Editing a nanobody against a DUF4440 domain-containing protein

The target was a DUF4440 domain-containing protein: MSLLEAERALQAAQRGGDVSALEELLHPRCVGVGPDGSVFSKDDDLEGYRSGLLQITRLEEESLDVQEDALSGVTRLVAAVDAIQGGTAVSARLTYTRLWVRAGESWRVLAATLAPASEPA

The starting nanobody, numbered sequentially rather than by an antibody scheme, was: EVQLVESGGGLVQPGGSLRLSCAASGFTLSDSSISWVRQAPGKGLEWIGRITGRGIIYYNPSLKSLVTISRDNSKNTLYLQMNSLRAEDTATYYCARAVFGIFMTYDIWGQGTTVTVSS

Computed backbone of the complex, before any changes:
Amino acid sequence: MSLLEAERALQAAQRGGDVSALEELLHPRCVGVGPDGSVFSKDDDLEGYRSGLLQITRLEEESLDVQEDALSGVTRLVAAVDAIQGGTAVSARLTYTRLWVRAGESWRVLAATLAPASEPA
Amino acid sequence: EVQLVESGGGLVQPGGSLRLSCAASGFTLSDSSISWVRQAPGKGLEWIGRITGRGIIYYNPSLKSLVTISRDNSKNTLYLQMNSLRAEDTATYYCARAVFGIFMTYDIWGQGTTVTVSS
């Protein structure tokens, strides 16, 4: 599985709320930083999907850069995202920067940051 | 109906200690991520820390030496232990349920409990 395929599998899992796919794509020790600076774990991320309190209603890839090495890689996604969080509609344009590590023939996210995307020119 | 209710606030002398409680009803704390947040008079909200459903605890680095978060699942109650209190710790203290997604947001807030640190 290429890193590009893993990144797009992750986007599909987020769009579908596919907890089983997310479990496979996230490293057990995964850590993330949200656009507000909050730190979250893999369990925090999955908890939103499992509880139904987070529903991604749109995740639209605007650009994607992939830097794949033999055992690790970086993806940088700019996406337009709509979600329902705790019953509240939220929209944002975000940059996801993800550090991936190889796990056998597959990939797992070890770390991620979410930041507000730069406004387009 | 889901609720969070804080208690245990009051007047305490500088250098004193106080334990606040946050009782949850309508949902289980071991399935939720809960923050303690405070607001000093005339100031904005300040995040104190958070406990996840599985019990991982994050602290504001500025407050880490002052506070301890704990949870008693059998009572569905969260605690904030505060030690070596100073006048600047005077605030209304809230617990709030965190929802993770695009942003960390809070969908349920308690009404708050007031702590006054005064000589």
């Amino acid at each position: 599985m290429s890193l590009l395929e893993a990144e797009r599998a992750l986007q599909a899992a987020q769009r579908g709320g596919d907890v089983s796919a997310l479990e496979e794509l996230l490293h057990p020790r995964c850590v993330g930083v949200g656009p507000d600076g909050s730190v979250f774990s893999k369990d925090d991320d999955l908890e939103g999907y499992r509880s139904g309190l987070l529903q991604i209603t749109r995740l639209e890839e605007e650009s994607l850069d992939v830097q794949e090495d033999a055992l690790s890689g970086v993806t940088r996604l700019v996406a337009a995202v709509d979600a329902i969080q705790g019953g509240t509609a939220v929209s944002a344009r975000l940059t996801y920067t993800r550090l991936w590590v190889r796990a056998g023939e597959s990939w797992r996210v070890l770390a991620a940051t979410l930041a507000p995307a730069s406004e387009p020119a | 109906e889901v609720q969070l209710v804080e208690s245990g606030g009051g007047l305490v002398q500088p250098g004193g200690s106080l334990r606040l409680s946050c009782a949850a009803s309508g949902f289980t704390l071991s399935d939720s991520s809960i923050s303690w947040v405070r607001q000093a008079p005339g100031k904005g909200l300040e995040w104190i820390g958070r406990i996840t459903g599985r019990g991982i605890i994050y602290y504001n680095p500025s407050l880490k030496s002052l506070v301890t978060i704990s949870r008693d699942n059998s009572k569905n109650t969260l605690y904030l232990q505060m030690n070596s209190l100073r006048a600047e710790d005077t605030a209304t203290y809230y617990c709030a349920r965190a929802v993770f997604g695009i942003f960390m947001t809070y969908d349920i807030w308690g009404q708050g409990t007031t702590v006054t640190v005064s000589s």

Every structure and binding outcome described here was predicted by computation, and none was measured.

Step 1 was M104->G in the binder's CDR3, where methionine had rested against target S38 and made a backbone hydrogen bond to target D36. One would expect this variant to bind more weakly than its parent, the starting design. It could not be placed reliably on the target, perhaps because glycine removed the packing and loosened the loop. The edit was dropped.

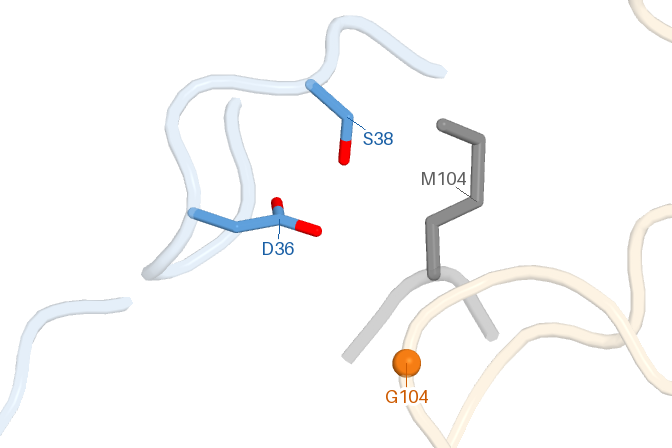
M104->G is overlaid on the parent's pose, with the old side chain in gray, the new residue in orange and target D36 and S38 in blue. Here and below, any dashes link polar atoms that lie close in one sampled model; some don't hold up in repeat predictions, and the text doesn't count them.

Step 2, T52->S, changed a CDR2 residue that only grazed target D44. Predicted binding improved, and the variant became the parent. Serine grazed the same aspartate, so the contacts did not explain why losing a methyl group helped.

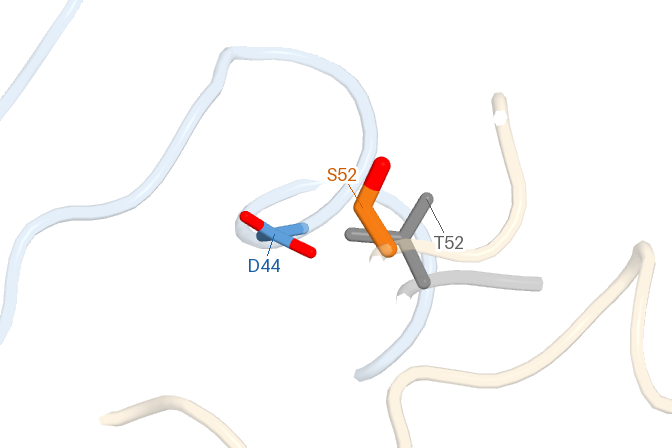
T52->S is shown beside target D44.

Step 3 combined D31->K/R50->H/Y58->E/F100->N. Binder D31 had brushed target E47, while binder R50 had formed a salt bridge with target D44 and a hydrogen bond to the backbone of target V39. Binder Y58 had lain against target V39, and binder F100 against target F40 and D44. The edits seemed to leave predicted affinity far lower and were discarded. No dependable pose emerged. Losing a charge pair and two aromatic contacts was a plausible cause, though no single edit could be blamed.

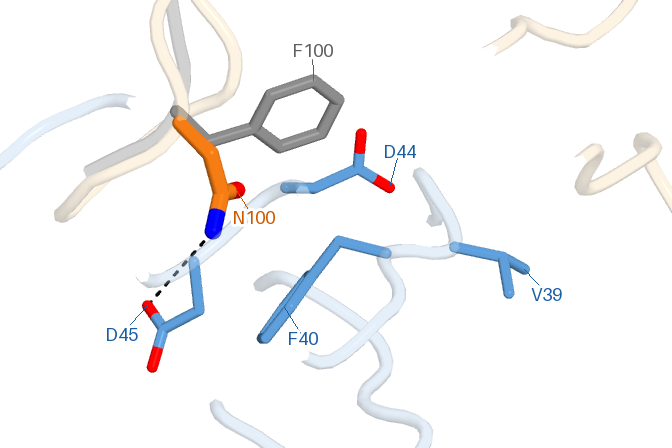
F100->N is shown with target V39, F40, D44 and D45.

Step 4, M104->R, returned to the methionine beside target D36 and S38. By the prediction, it probably made little difference to binding, and the parent was retained. Arginine still leaned on target S38 but lacked the backbone hydrogen bond. Set against glycine, this suggested that a long side chain mattered more here than that bond.

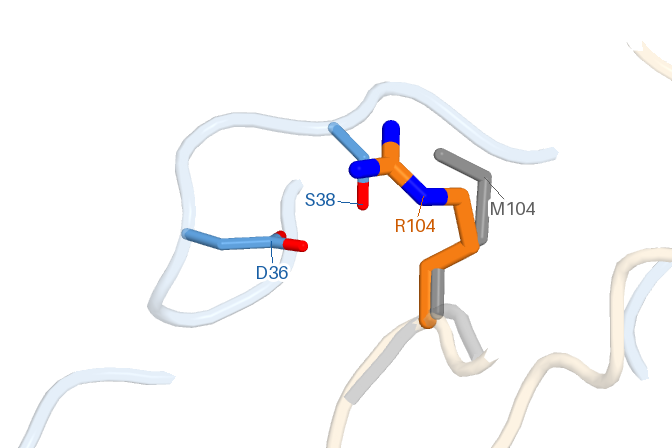
M104->R is shown with target D36 and S38.

Step 5 was R50->Y, replacing the CDR2 arginine that engaged target D44 and the backbone of target V39. One would expect the variant to bind far more weakly than the parent, and it was set aside. Its position on the target was uncertain. Tyrosine can donate a hydrogen bond, but presumably could not stand in for a positive charge facing an aspartate.

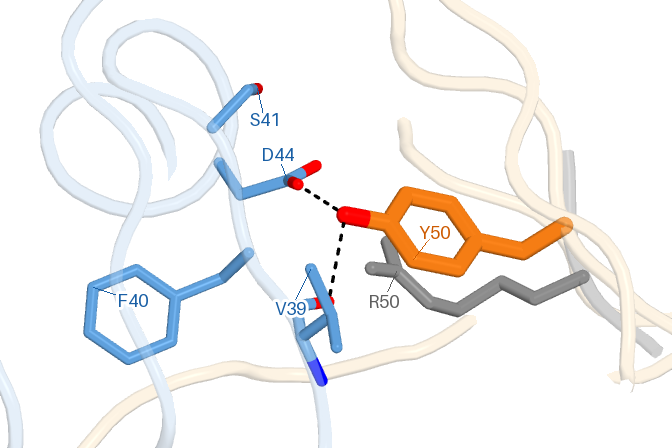
Binder R50->Y is shown with target V39, F40, S41 and D44.

Step 6, Y58->G, removed the CDR2 ring that covered target V39. Modelled binding worsened sharply, so tyrosine stayed. The variant had no well-defined pose, which suggested that the ring's nonpolar contact helped seat the binder, although added backbone flexibility could also have contributed.

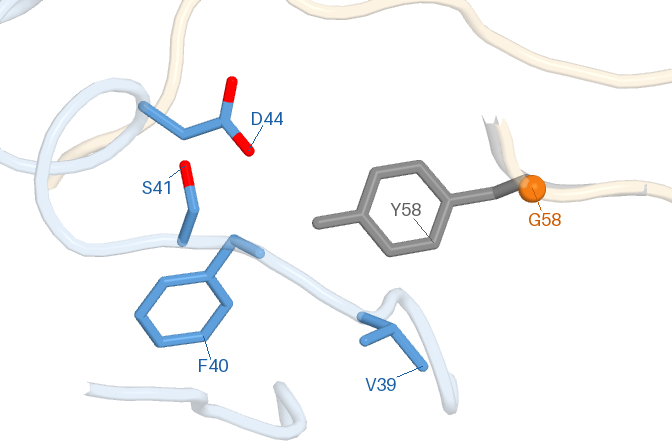
Y58->G is overlaid on the parent's pose near target V39, F40, S41 and D44.

Step 7 combined S33->L/S52->R/I102->L/M104->Q. Both binder serines had lightly touched target D44, with S33 also reaching target E47. Binder I102 had nestled among target V81, A83 and V90 with its backbone bonded to target Q85, and binder M104 had met target D36 and S38. Computed affinity appeared much lower, and none of the edits was kept. No trustworthy complex was obtained. Crowding at the two serine sites or a poorer fit of leucine could have been responsible, but the effects were not separable.

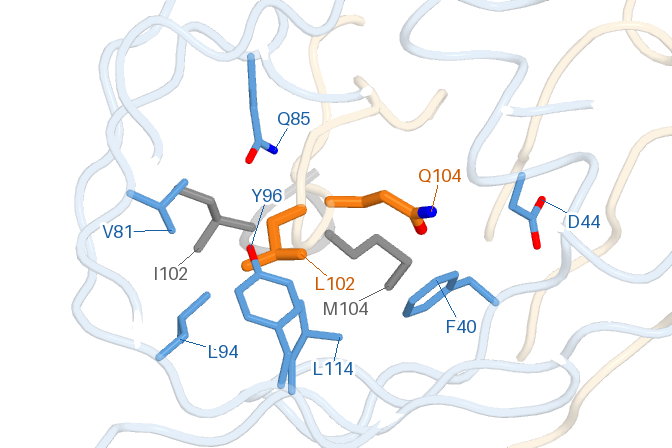
I102->L/M104->Q is overlaid on the parent's pose among target residues including F40, V81, Q85 and L94.

Step 8, R50->D, put an acid in place of the binder arginine that contacted target D44 and V39. This probably impaired binding severely, according to the prediction, and was rejected. The binder found no reliable placement. Repulsion from target D44 was likely, but since neutral tyrosine had also fared badly, loss of the arginine's interactions was the simpler shared explanation.

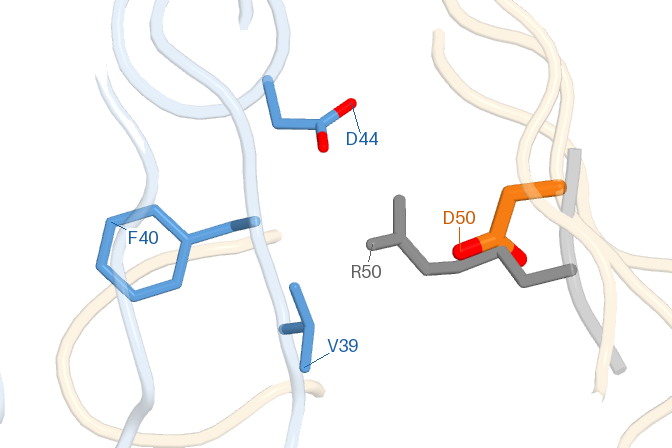
Binder R50->D is shown with target V39, F40 and D44.

Step 9 was Y58->P, again at the tyrosine lying on target V39. One would expect weaker binding than the parent's, and the edit was not carried forward. Proline made no lasting contact, and binder F103 and M104 both lost their contacts with target D36. As with glycine, the missing ring was the likely cause, with effects that apparently reached CDR3.

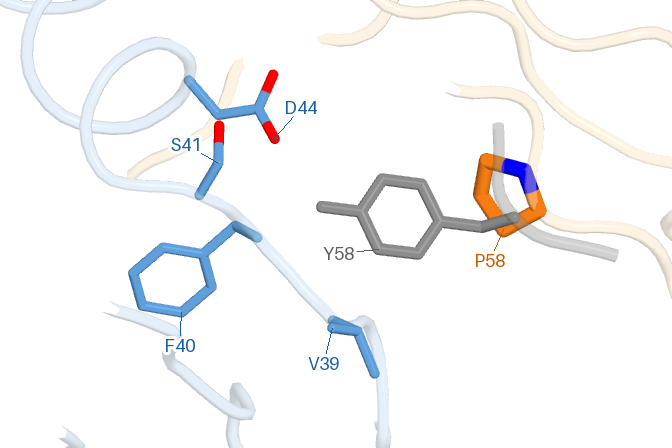
Y58->P is shown with target V39, F40, S41 and D44.

Step 10, V99->L, lengthened a CDR3 side chain that sat against target L53. Predicted binding worsened, and valine was retained. Leucine touched the same target residue, so the contacts offered no explanation. Possibly the shorter, beta-branched valine better suited the shape of the loop.

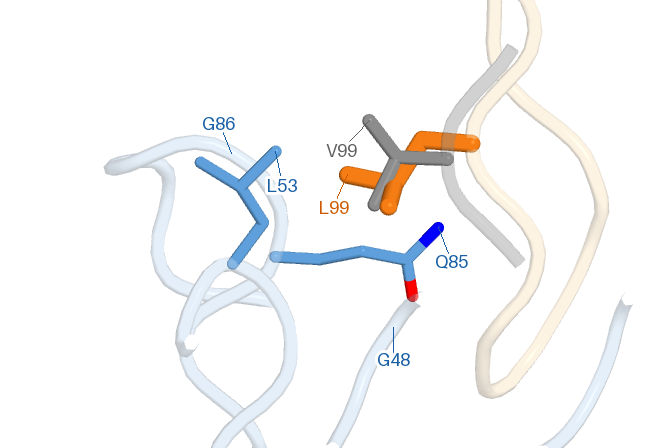
V99->L is shown with target G48, L53, Q85 and G86.

Step 11, G53->H, added a side chain where CDR2 had just skimmed target E47. It seemed to leave modelled affinity lower, so glycine stayed. Histidine hydrogen-bonded to target D43 and pressed against target D43 and E47, while binder F103 lost its contact with target D36. The new local contacts may have come at the cost of a poorer fit elsewhere.

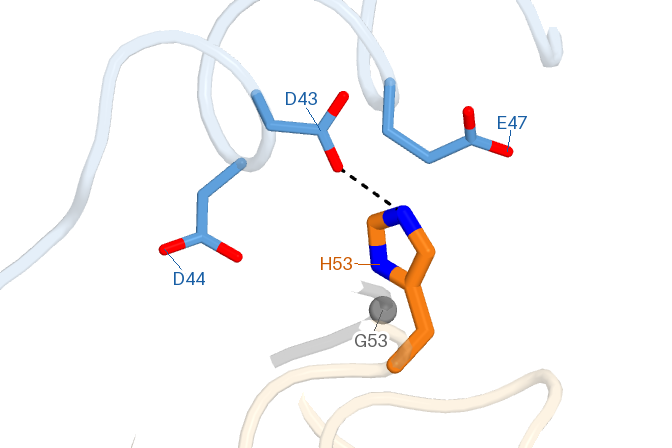
G53->H is shown with target D43, D44 and E47.

Step 12 was A98->L, at a CDR3 position with no persistent target contact. The prediction indicated that it probably improved binding, and this variant, which also carried T52->S, became the parent. Leucine made no steady contact either, but binder S33 gained backbone and side-chain hydrogen bonds to target E47. Against that, binder R54 came near the like-charged target R50, binder R50 lost its bond to target V39, and binder I102 and F103 lost touch with target A83 and A92, respectively. The leucine presumably acted indirectly, by changing how the loops sat.

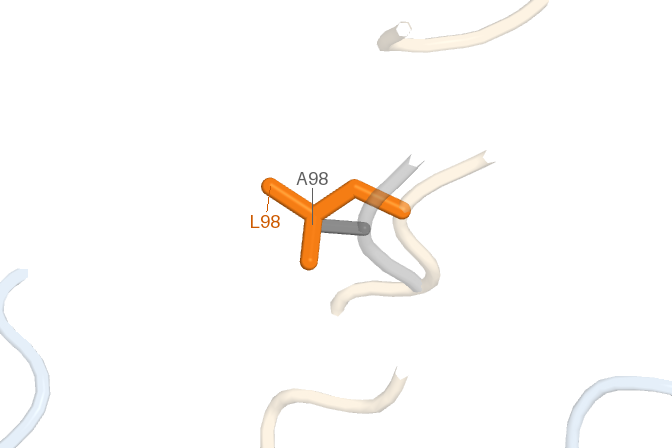
A98->L is shown with no target residue close enough to draw.

Step 13 combined F100->V/I102->R/F103->P/T105->E in CDR3. Binder F100 had contacted target F40 and D44, binder I102 target V81, V90 and L94, and binder F103 target P35 and D36. Binder T105 and the backbones of I102 and F103 had all hydrogen-bonded to target Q85. One would expect far weaker binding from this variant, and the parent stood. No convincing pose remained. The edits stripped away nonpolar surface, added charges and constrained the backbone, any of which might have hurt.

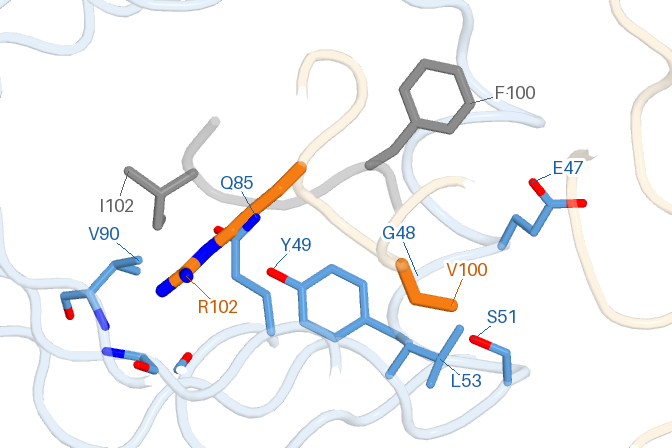
F100->V/I102->R is overlaid on the parent's pose among target residues including L53, A83, Q85 and V90.

Step 14, S33->R, replaced the CDR1 serine now hydrogen-bonded to target E47. Computed binding worsened greatly, and the edit was dropped. The complex could not be modelled with confidence. Although arginine complements glutamate in charge, this site probably had room only for a small residue.

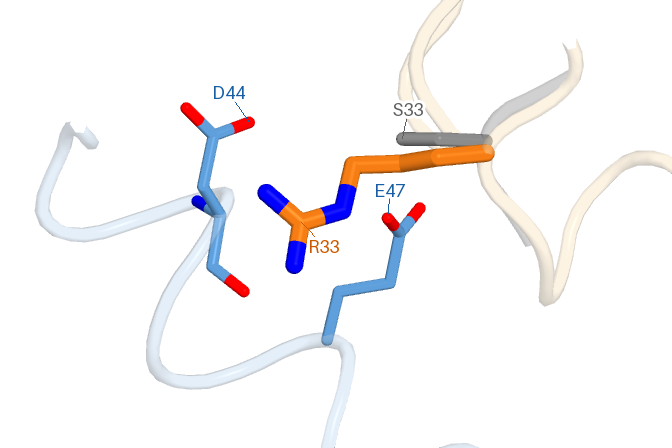
S33->R is overlaid on the parent's pose beside target D44 and E47.

Step 15, T105->Q, changed a hydrogen-bond partner of target Q85. It seemed to leave predicted affinity about where it was, and threonine was kept. Glutamine preserved the bond and also lay along target Q85, while binder F103 lost contact with target D36. Either polar side chain could apparently do the job.

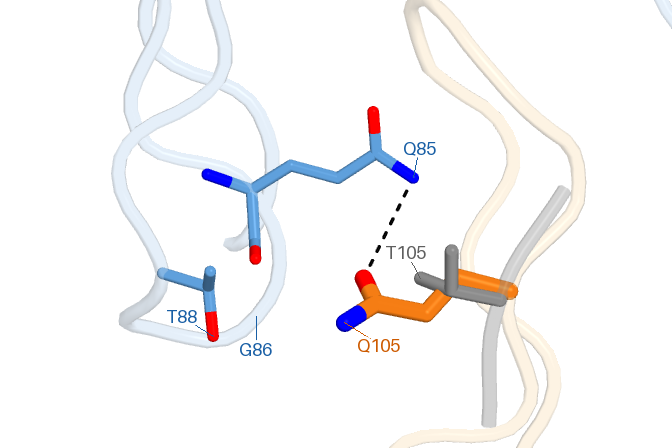
T105->Q is shown with target Q85, G86 and T88.

Step 16 was I102->N, at the isoleucine tucked against target V81, V90 and L94 and bonded through its backbone to target Q85. In the prediction it probably weakened binding a great deal, and it was discarded. No settled pose was found. Asparagine is similar in size but polar, and this greasy patch likely offered its amide little to replace water.

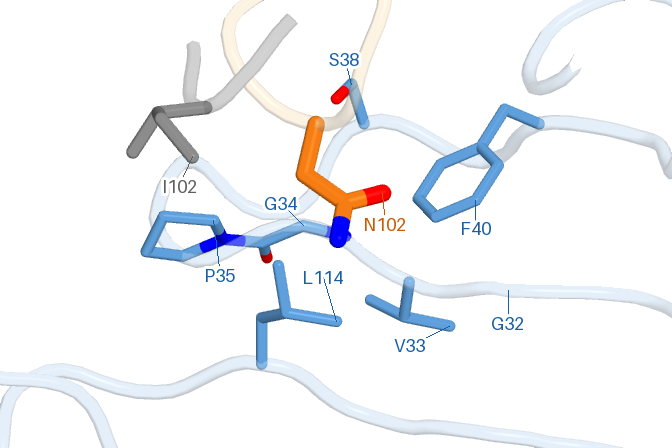
I102->N is overlaid on the parent's pose among target residues including P35, S38, F40 and L114.

Step 17, D107->G, removed a CDR3 side chain that rested on target G86. One would expect the variant to bind much more weakly than the parent, so aspartate stayed. Its placement was unreliable. That modest contact hardly explained so large an effect, and the aspartate may also have supported the loop's conformation.

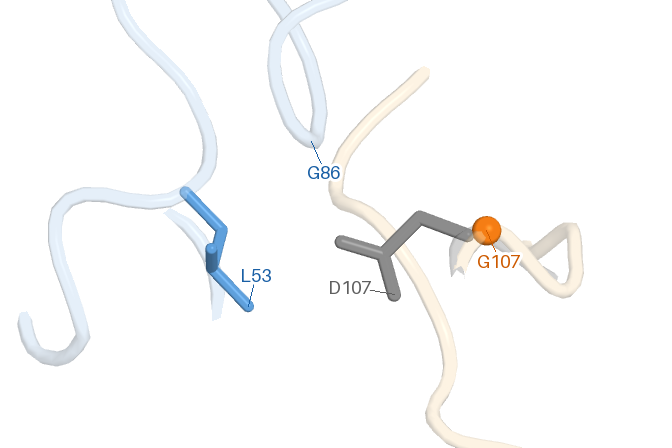
D107->G is overlaid on the parent's pose near target L53 and G86.

Step 18, I102->R, revisited the isoleucine facing target V81, V90 and L94, this time with arginine as the only edit. Predicted binding worsened steeply, and the parent was unchanged. Again there was no clear pose. Together with the asparagine result, this suggested that the patch needed a nonpolar partner.

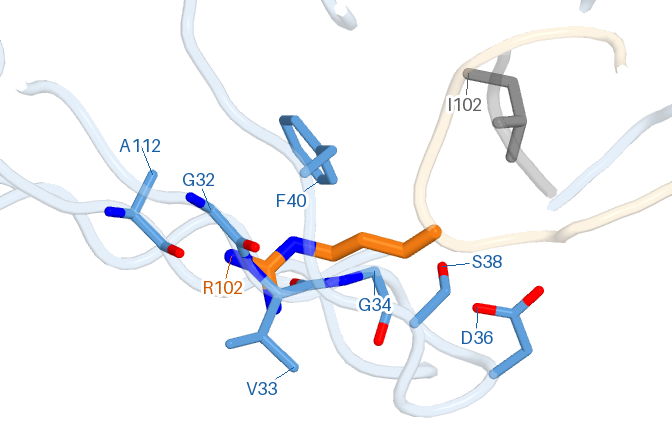
I102->R is overlaid on the parent's pose among target residues including D36, S38, F40 and A112.

Step 19 combined S32->N/S52->A/F103->R/M104->R. Binder S32 had brushed target E47, S51 and L53, and binder S52 target D43 and E47. Binder F103 had lain on target P35 and D36 with a backbone bond to target Q85, while binder M104 had contacted target D36 and S38. The edits seemed to leave modelled affinity higher, and all were kept.

Binder N32 and A52 made only glancing contacts. Binder R103 kept the backbone bond and lay against target P35 and V90, and binder R104 formed a salt bridge with target D36 while still touching target S38. Binder I102 regained target A83 and lost target L94. Added positive charge near target D36 may have helped, but M104->R alone had been neutral in an earlier parent, so the gain could be assigned only to the combination.

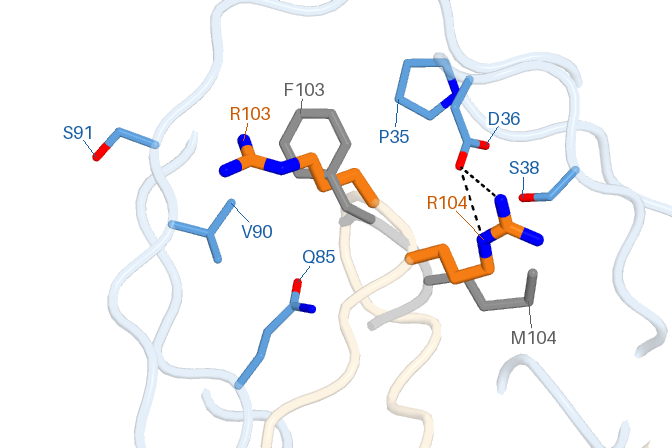
F103->R/M104->R is shown with target P35, D36, S38, Q85, V90 and S91.

This variant was the best overall. It differed from the start by S32->N/T52->A/A98->L/F103->R/M104->R and was predicted to bind far better, with a confidently modelled interface.

Its sequence was: EVQLVESGGGLVQPGGSLRLSCAASGFTLSDNSISWVRQAPGKGLEWIGRIAGRGIIYYNPSLKSLVTISRDNSKNTLYLQMNSLRAEDTATYYCARLVFGIRRTYDIWGQGTTVTVSS

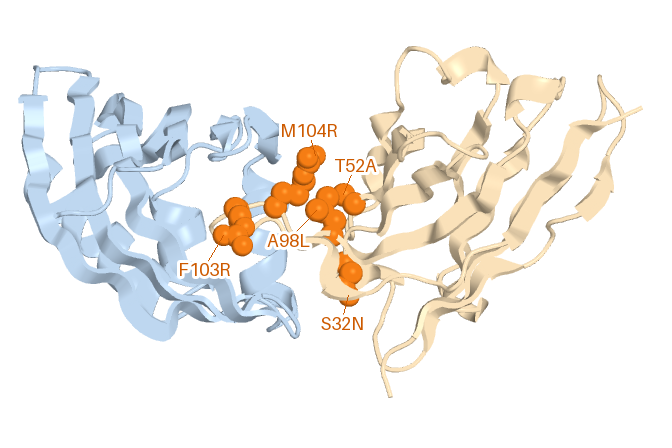
The whole final complex is shown with the target in pale blue, the binder in pale orange and the side chains that differ from the start as orange spheres.

Taken together, the predictions favored a binder that met the target's acidic residues with well-placed partners. Binder R50 against target D44 was the best-supported charge pair, and a small hydrogen-bonding serine at binder position 33 suited target E47. Binder R54 and R104 paired with target D43 and D36, though the value of those salt bridges was never isolated. The nonpolar surfaces favored isoleucine at binder position 102 against target V81, A83 and V90, tyrosine at 58, and valine over leucine at 99. Binder F100 covered target F40 but was only changed alongside other residues.

In CDR3, the predictions also favored leucine at 98, a long side chain at 104, aspartate at 107, and a loop that held target Q85 through the backbone at 102 and 103 and a polar side chain at 105. They argued against replacing binder R50, removing the ring at 58, putting polar or charged residues at 102, adding bulk at 33 or 53, and introducing glycine at 104 or 107.